Nanobody designs against a WGR domain-containing protein from Anaerolineaceae

Target sequence: MHLPGERLCYNLSMLMIKFVPEQKMARFYEVHVQSTLLDSHAVVCTWGSIKNGYHRVRMIKTQSIDEAEKIAKRIIQKKTKKGYAEMGP

Starting nanobody, numbered sequentially along the chain: QVQLQESGGGLVQSGGSLRLSCAASRNISDFLLMGWYRQAPGNQRELVASIFKNGFEVYVDSVKGRFTISRDIAENTVYLQMNSLNPEDTAVYYCKGFEPTLSGRDVYWGKGTQVTVSS

Structure prediction before any mutation:
Amino acid sequence: MHLPGERLCYNLSMLMIKFVPEQKMARFYEVHVQSTLLDSHAVVCTWGSIKNGYHRVRMIKTQSIDEAEKIAKRIIQKKTKKGYAEMGP
Amino acid sequence: QVQLQESGGGLVQSGGSLRLSCAASRNISDFLLMGWYRQAPGNQRELVASIFKNGFEVYVDSVKGRFTISRDIAENTVYLQMNSLNPEDTAVYYCKGFEPTLSGRDVYWGKGTQVTVSS
Repeated sequence: MHLPGERLCYNLSMLMIKFVPEQKMARFYEVHVQSTLLDSHAVVCTWGSIKNGYHRVRMIKTQSIDEAEKIAKRIIQKKTKKGYAEMGP
Repeated sequence: QVQLQESGGGLVQSGGSLRLSCAASRNISDFLLMGWYRQAPGNQRELVASIFKNGFEVYVDSVKGRFTISRDIAENTVYLQMNSLNPEDTAVYYCKGFEPTLSGRDVYWGKGTQVTVSS
């Protein structure tokens, strides 16, 4: 349990799945916020097909963890509008 | 430099059960996705079941209700419990691990274990 009112080492993440029943396919999209030791922050996106193992990774560098979280939340919203369901952090 | 080793395959009568194991050479909690695939002769390798790092499970329709994927993080092992087997389940079963890194390390496969279901 994290203490209230303090940002601990936890970073935002979300796994999202889109099922394409007519093609018997599932696509995934995972997004998380990552920080480095040099105060670098990024949004890391990973997506692909569960069926055949295809996937790609993308990194979006940001100036702060707050900026990274805002970008990650926008990505999550865009993906859910495109039919991805949130499966959890 | 990840090694995945399957075991637990064999010959079983229709209606029987088998439990496959996939032992990993390092911490399986590092994988975003682990799973089981199978390949019958003359066919392409196809997904059977997957489990994501957060515990979410995916099954193809033909095995739902009969197969269960699970893992034991302490033993670095992923399992596939296969119940109510039928001859159409005959195939080589492969374990897969996916670790998405910015350095491009990504997909690992085991050598496979044969499952043969007789009528």

All structures here are computed, and every verdict on binding comes from assessing those models, with nothing measured.

Design 1. Asp106 to Leu, in the nanobody's CDR3, underperforms the starting sequence in silico. The aspartate has no consistent contact with the target, yet with leucine the nanobody cannot be placed reliably. The contacts do not explain this, and the starting sequence remains the template.

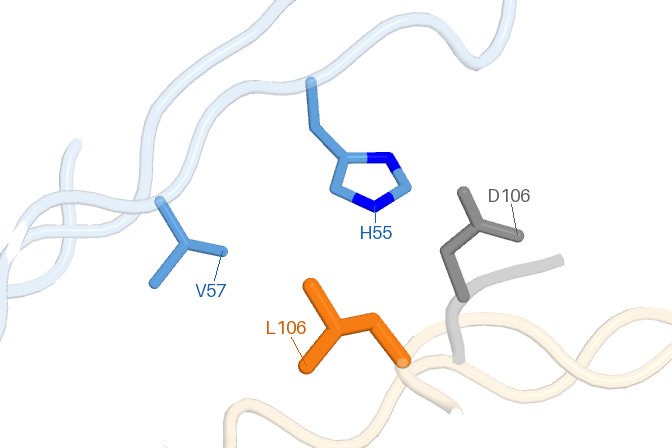
Asp106 to Leu near target His55 and Val57, with the old side chain in gray, the new one in orange and target residues in blue. Dashes in these pictures mark polar contacts in a single prediction; only those that persist from model to model count as bonds in the text.

Design 2. Phe52 to Tyr in CDR2, together with Phe98 to Trp in CDR3, is predicted to destabilize the complex. In the template, Phe52 rests against a hydrophobic patch formed by target Leu15, Phe28 and Ile50, and Phe98 lies on target Thr46 and His55. The variant has no dependable binding geometry. A hydroxyl may be unwelcome in that patch, or the larger indole may not fit, but the two effects cannot be separated. Both substitutions are dropped.

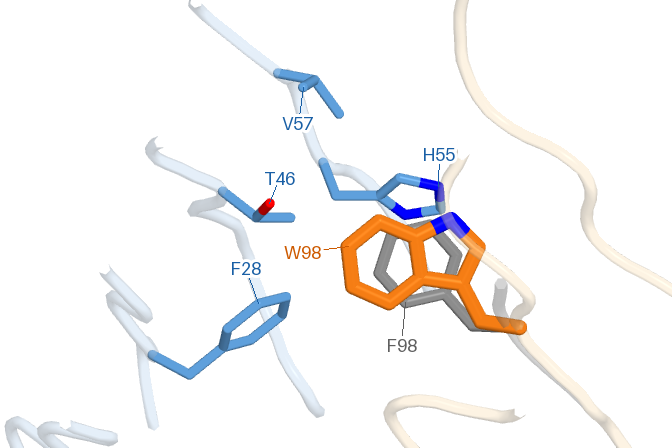
Phe98 to Trp, overlaid on the template's pose, with target Phe28, Thr46, His55 and Val57.

Design 3. With Lys53 to Arg in CDR2 and Ser103 to Gly in CDR3, predicted binding is stronger. Lys53 has no lasting target contact, whereas arginine just reaches target Glu30, whose charge complements it. Position 103 stays off the target before and after. Nanobody Asn54 and Phe56 both gain contact with target Leu15, although Asn54 gives up its hydrogen bond to the backbone of target Met87. CDR2 may be settling more closely onto the target, but neither substitution can be credited alone. This design becomes the template.

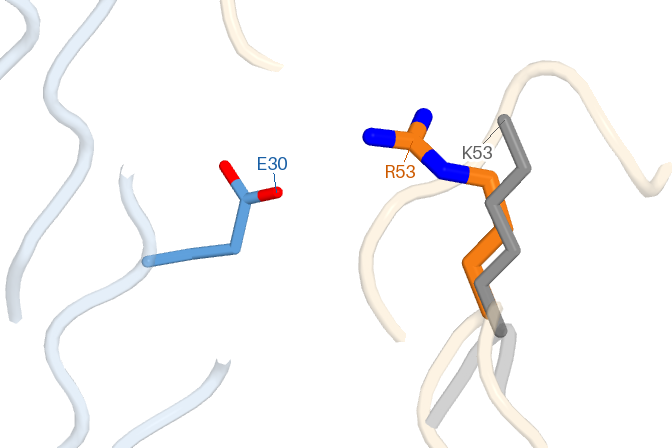
Lys53 to Arg beside target Glu30.

Design 4. Asn54 to Arg, in CDR2, makes predicted binding much weaker. The template's asparagine sits against target Leu15 and now hydrogen bonds to the backbone of target Gly88. With arginine, the model finds no convincing arrangement of the two chains. A short amide probably suits this close approach to the target's backbone better than a long, charged side chain does. Asn54 is kept.

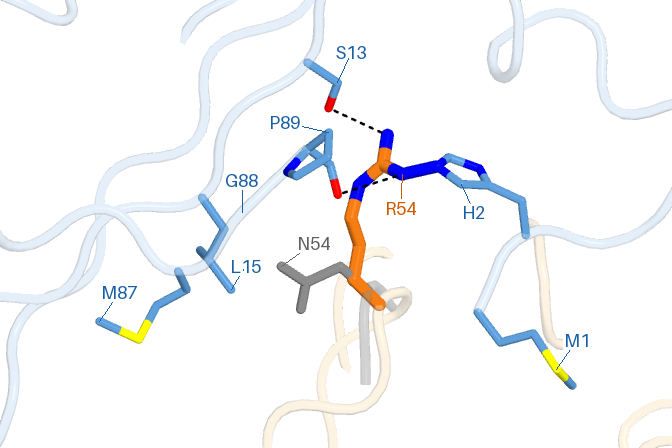
Asn54 to Arg among target residues including Ser13, Leu15, Met87, Gly88 and Pro89.

Design 5. Lys96 to Glu and Leu102 to Ile, both in CDR3, leave predicted binding about the same. Lys96 grazes target Gly53, and glutamate grazes both Gly53 and His55. Leu102 lies along target Val57, Arg58 and Met59, while isoleucine retains only Met59, and nanobody Asn54 loses touch with target Leu15. The pair is tolerated despite the charge reversal and the reduced packing, but the template stays as it is.

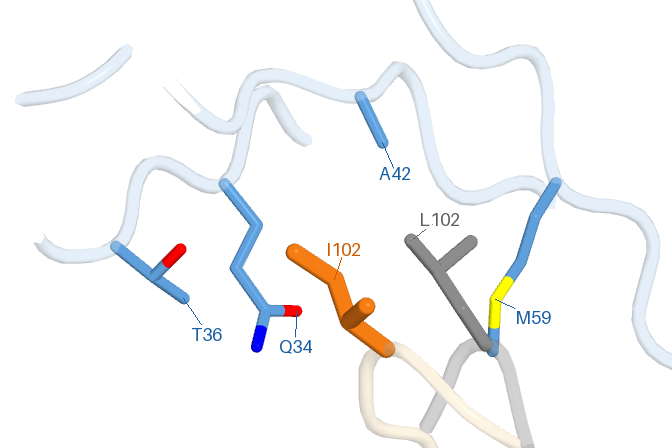
Leu102 to Ile near target Gln34, Thr36, Ala42 and Met59, with the old binder overlaid on the new pose.

Design 6. Arg105 to Ser, in CDR3, performs on a par with the template in silico. The arginine makes no regular contact with the target, and the smaller serine settles against target His55. That added contact brings no evident benefit, so the substitution is not carried forward.

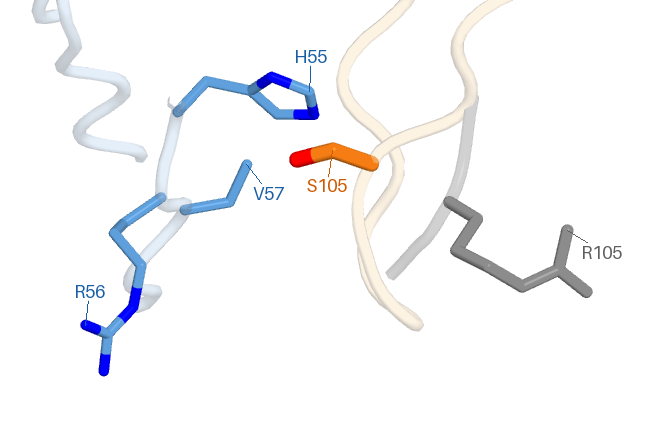
Arg105 to Ser near target His55, Arg56 and Val57, with the old binder overlaid on the new pose.

Design 7. Phe98 to Leu, in CDR3, is predicted to stabilize the complex. The template's phenylalanine touches target Phe28, Thr46 and His55, while leucine keeps only His55. Elsewhere, nanobody Asp106 forms a hydrogen bond to His55, and nanobody Asn54 regains its bond to the backbone of target Met87. A smaller hydrophobic side chain may let the loops seat better against the target's strands, outweighing the contacts that the ring supplied. This design is the new template.

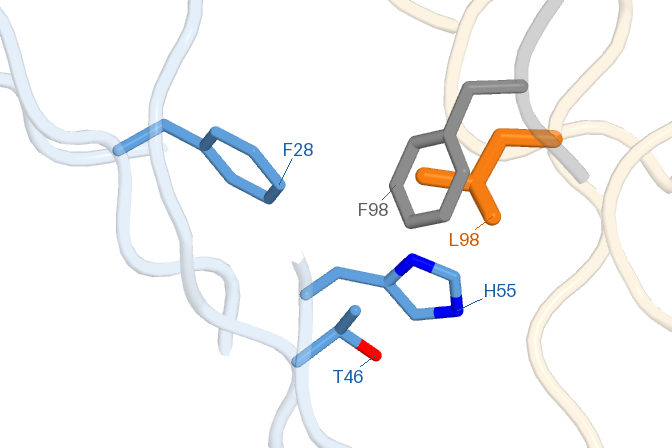
Phe98 to Leu with target Phe28, Thr46 and His55.

Design 8. Combining Arg53 to Glu in CDR2 with Lys96 to Val in CDR3 is predicted to destabilize the complex severely. In the current template, Arg53 forms a salt bridge with target Glu30 and leans on target His32, whereas Lys96 only brushes target Gly53. The variant cannot be positioned with any certainty. Putting one carboxylate beside another in place of a salt bridge is the likelier cause, although valine may contribute. Neither substitution is retained.

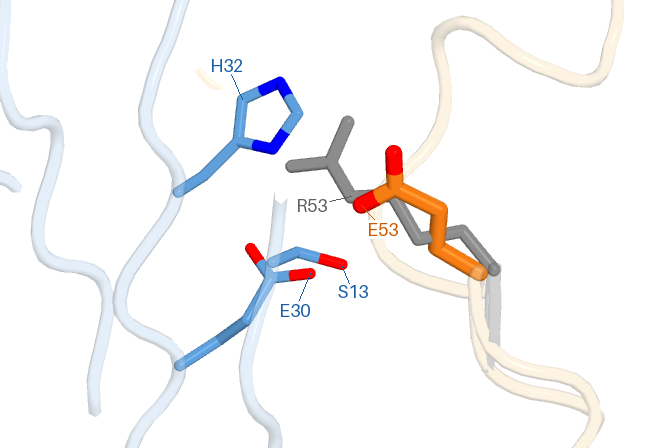
Arg53 to Glu, overlaid on the template's pose, with target Ser13, Glu30 and His32.

Design 9. Predicted binding is far weaker with Arg53 to Phe and Leu98 to Phe, in CDR2 and CDR3 respectively. No reliable pose emerges. Phenylalanine at 53 cannot pair with the charge of target Glu30, and phenylalanine at 98 undoes the substitution made beside target His55 in design 7. Earlier templates hold a pose with Phe98, which suggests that losing the arginine matters, though this design does not isolate it. The template is unchanged.

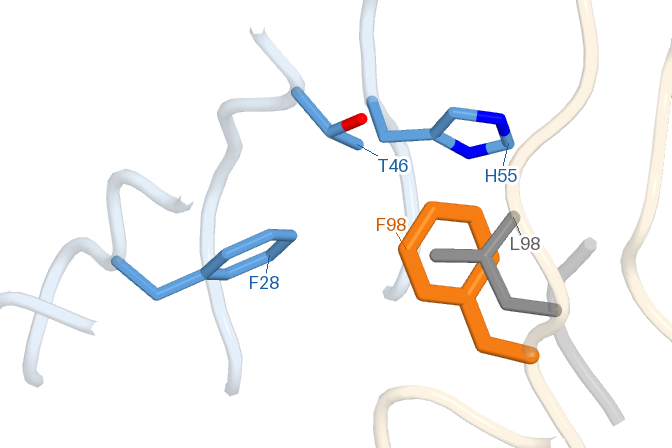
Leu98 to Phe with target Phe28, Thr46 and His55.

Design 10. Arg105 to Ser, now made in the template carrying Leu98, underperforms in silico. As before, serine contacts target His55 where arginine has no steady partner, but this time the hydrogen bond from nanobody Asp106 to His55 is lost. The template for design 6 lacks that bond, which may explain why the same substitution is neutral there and costly here. Arg105 stays.

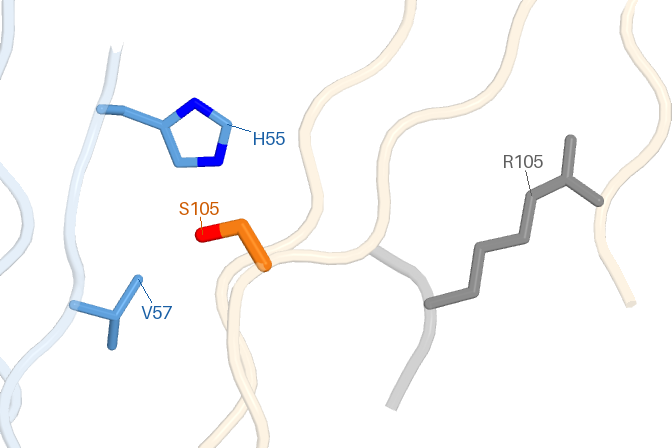
Arg105 to Ser near target His55 and Val57, with the old binder overlaid on the new pose.

Design 11. Arg53 to Tyr in CDR2, paired with Leu98 to Val in CDR3, underperforms by a wide margin in silico. The model no longer settles on a binding mode. Tyrosine can donate a hydrogen bond but cannot reproduce the salt bridge to target Glu30, and valine may be too short to take over leucine's contact with target His55. Either could be responsible, and both are discarded.

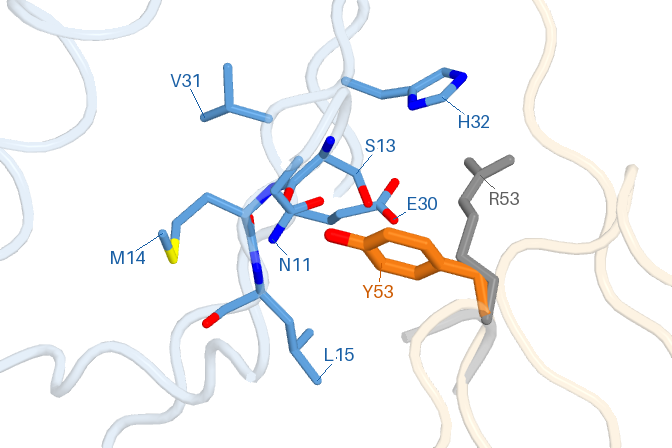
Arg53 to Tyr, overlaid on the template's pose, with target residues including Leu15, Glu30 and His32.

Design 12. Val107 to Glu, in CDR3, has no clear effect on predicted binding. Valine only skims target His55, while the longer glutamate lies more fully against it. Swapping a hydrophobic side chain for a charged one without penalty suggests a position at the rim of the interface. The template keeps Val107.

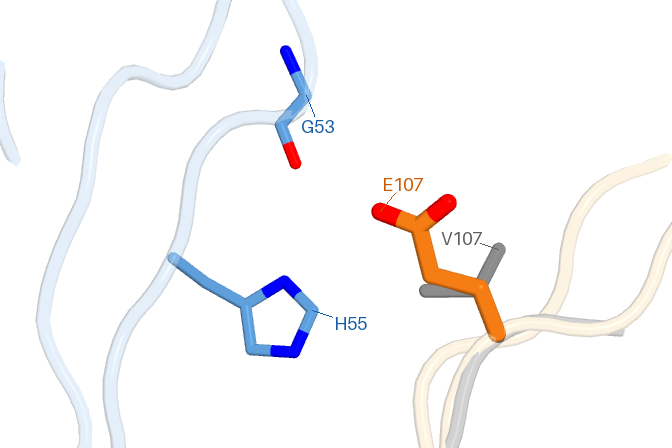
Val107 to Glu with target Gly53 and His55.

Design 13. Lys96 to Asn, at the base of CDR3, gives weaker predicted binding. The lysine's faint contact with target Gly53 disappears, as does the hydrogen bond from nanobody Asn54 to the backbone of target Met87. Since glutamate is tolerated here in design 5, alongside another substitution, lost positive charge is an unconvincing explanation. The shorter side chain may instead alter how the loops sit. Lys96 is kept.

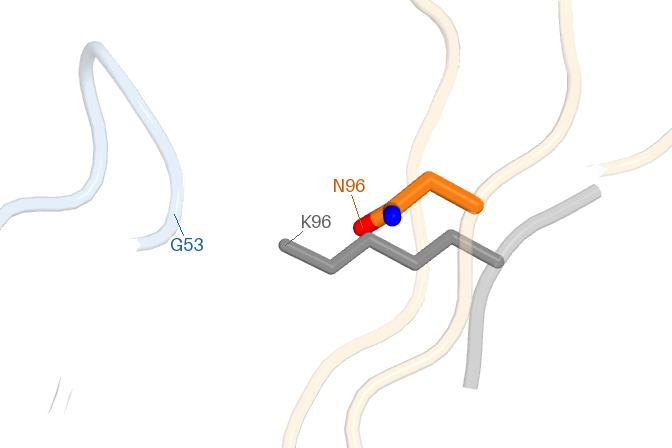
Lys96 to Asn near target Gly53.

Design 14. Thr101 to Leu, in CDR3, neither outperforms nor underperforms the template in silico. Both side chains make only glancing contact with target Val57, so the added hydrophobic bulk appears to find little surface to bury. The substitution is not adopted.

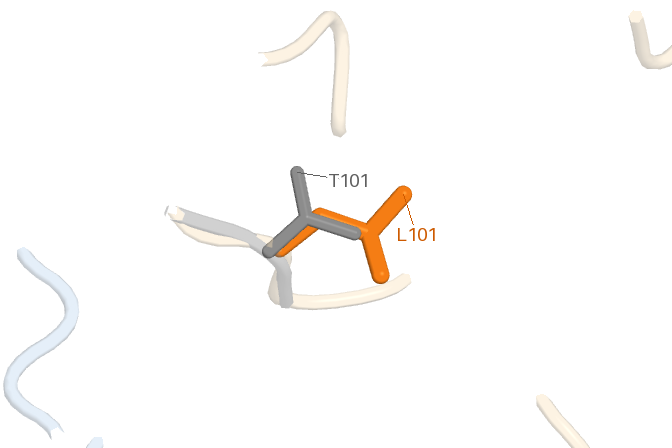
Thr101 to Leu, with no target residue close enough to be drawn.

Design 15. Val58 to Phe in CDR2, with Thr101 to Val in CDR3, outperforms the template in silico. Val58 reaches only target Ile50, while the phenylalanine ring spreads across target Ala26, Ile50 and Lys51. Position 101 keeps its marginal contact with target Val57. Fuller coverage of the nonpolar surface around Ile50 is the plausible source of the gain, although Phe58 is not tested alone. Both substitutions pass into the new template.

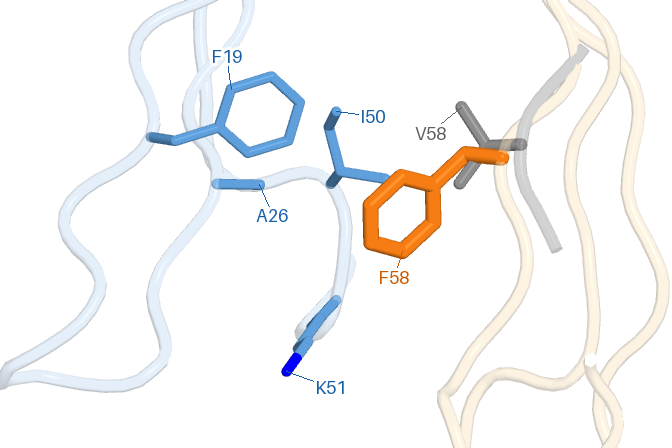
Val58 to Phe with target Phe19, Ala26, Ile50 and Lys51.

Design 16. Phe58 to Val in CDR2 and Leu98 to Arg in CDR3 are together predicted to destabilize the complex greatly. The variant has no trustworthy pose. Valine gives up the ring that covers target Ala26 and Lys51, and arginine puts a long, charged group where leucine meets target His55. Earlier templates manage with Val58, so Arg98 is the stronger suspect, without being proven so. The template stands.

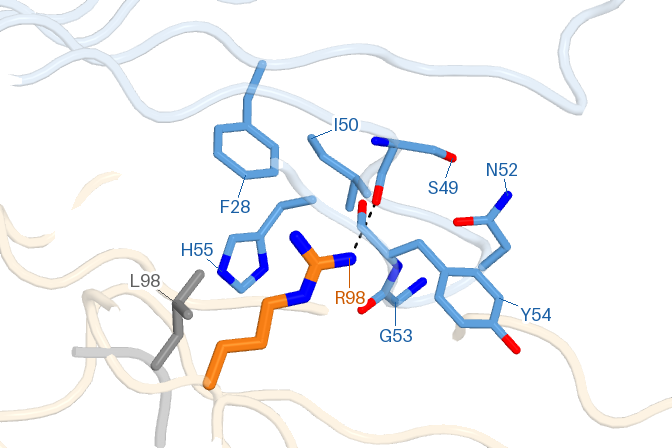
Leu98 to Arg among target residues including Phe28, Ile50, Gly53 and His55.

Design 17. Phe52 to Met in CDR2, together with Leu102 to His in CDR3, leaves predicted binding much weaker. Methionine still touches target Leu15, Phe28 and Ile50, while histidine keeps target Met59 but loses Val57. The whole nanobody shifts: its Phe56 leaves target Leu15 and Met87 for Phe19, and its Phe58 loses target Ala26. A flexible methionine may anchor CDR2 less well than a rigid ring, or the polar histidine may fit poorly on a nonpolar surface. Neither is carried forward.

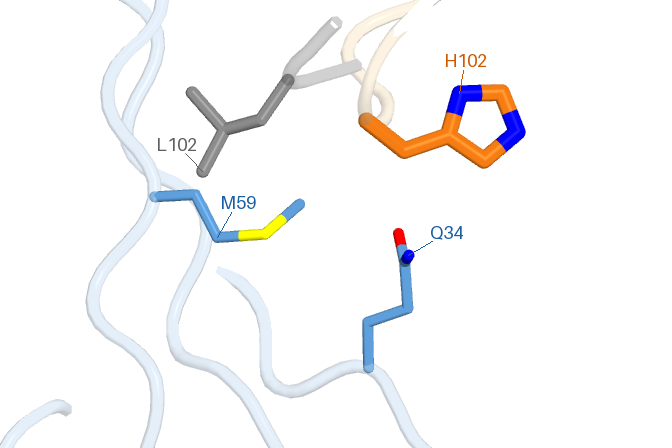
Leu102 to His near target Gln34 and Met59, with the old binder overlaid on the new pose.

Design 18. Pro100 to Arg and Val107 to Ala, both in CDR3, underperform in silico. Proline rests on target Thr46 and Val57, whereas arginine reaches over to target His32 and forms a salt bridge with Glu30. Position 107 remains in light contact with target His55. The pose moves, and nanobody Asn54 gains a hydrogen bond to the backbone of target Gly88, but nanobody Arg53 loses its own bridge to Glu30 and Asp106 its bond to His55. The new arginine seems to displace an existing interaction while sacrificing proline's packing and rigidity, though the alanine's share is unknown. Both substitutions are dropped.

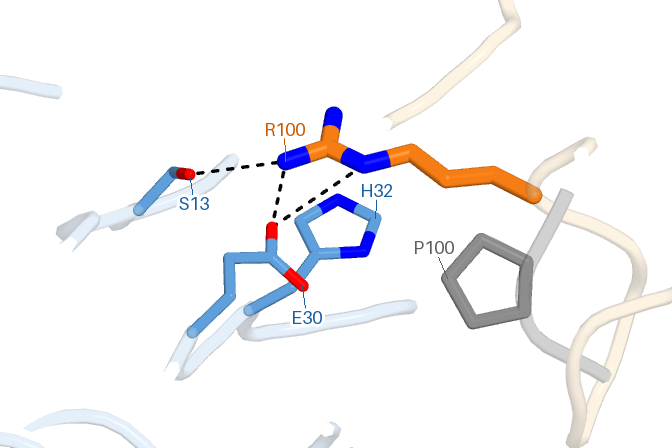
Pro100 to Arg with target Ser13, Glu30 and His32, with the old binder overlaid on the new pose.

The best overall is design 15, which carries Lys53 to Arg, Val58 to Phe, Phe98 to Leu, Thr101 to Val and Ser103 to Gly. Its predicted binding is far stronger than that of the starting nanobody, although the modelled interface is only moderately certain.

Final sequence: QVQLQESGGGLVQSGGSLRLSCAASRNISDFLLMGWYRQAPGNQRELVASIFRNGFEFYVDSVKGRFTISRDIAENTVYLQMNSLNPEDTAVYYCKGLEPVLGGRDVYWGKGTQVTVSS

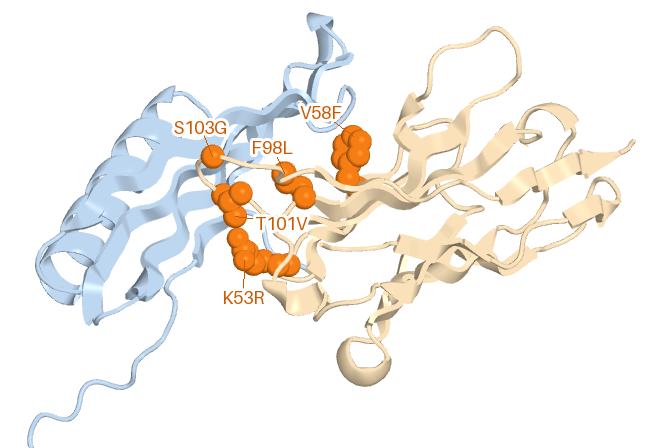
The whole final complex, with the target in pale blue, the nanobody in pale orange and side chains that differ from the start as orange spheres.

Against this target, the predictions favor an aromatic CDR2 supported by a few well-placed polar groups. Nanobody Phe52 covers target Leu15, Phe28 and Ile50, Phe56 covers Leu15, Ile17, Met87 and Gly88, and Phe58 covers Ala26, Ile50 and Lys51. Nanobody Leu32, Leu33 and Leu47 add packing around target Phe28 and Ile50, although they, like Phe56, are never varied. Position 53 appears to need a positive side chain, preferably arginine, for target Glu30, and position 54 a compact hydrogen-bonding one for the backbone near target Met87.

In CDR3, the predictions favor leucine over phenylalanine at 98 and aspartate at 106, both facing target His55, with Pro100 on target Thr46 and Val57 and an aliphatic side chain at 102 on target Met59. Positions 101 and 107 look more forgiving. The models argue against arginine at 54, asparagine at 96 and serine at 105 once Leu98 is present. On the less direct evidence of paired substitutions, they also discourage replacing Phe52 or Arg53, putting bulk or charge at 98, and adding an arginine that competes for target Glu30.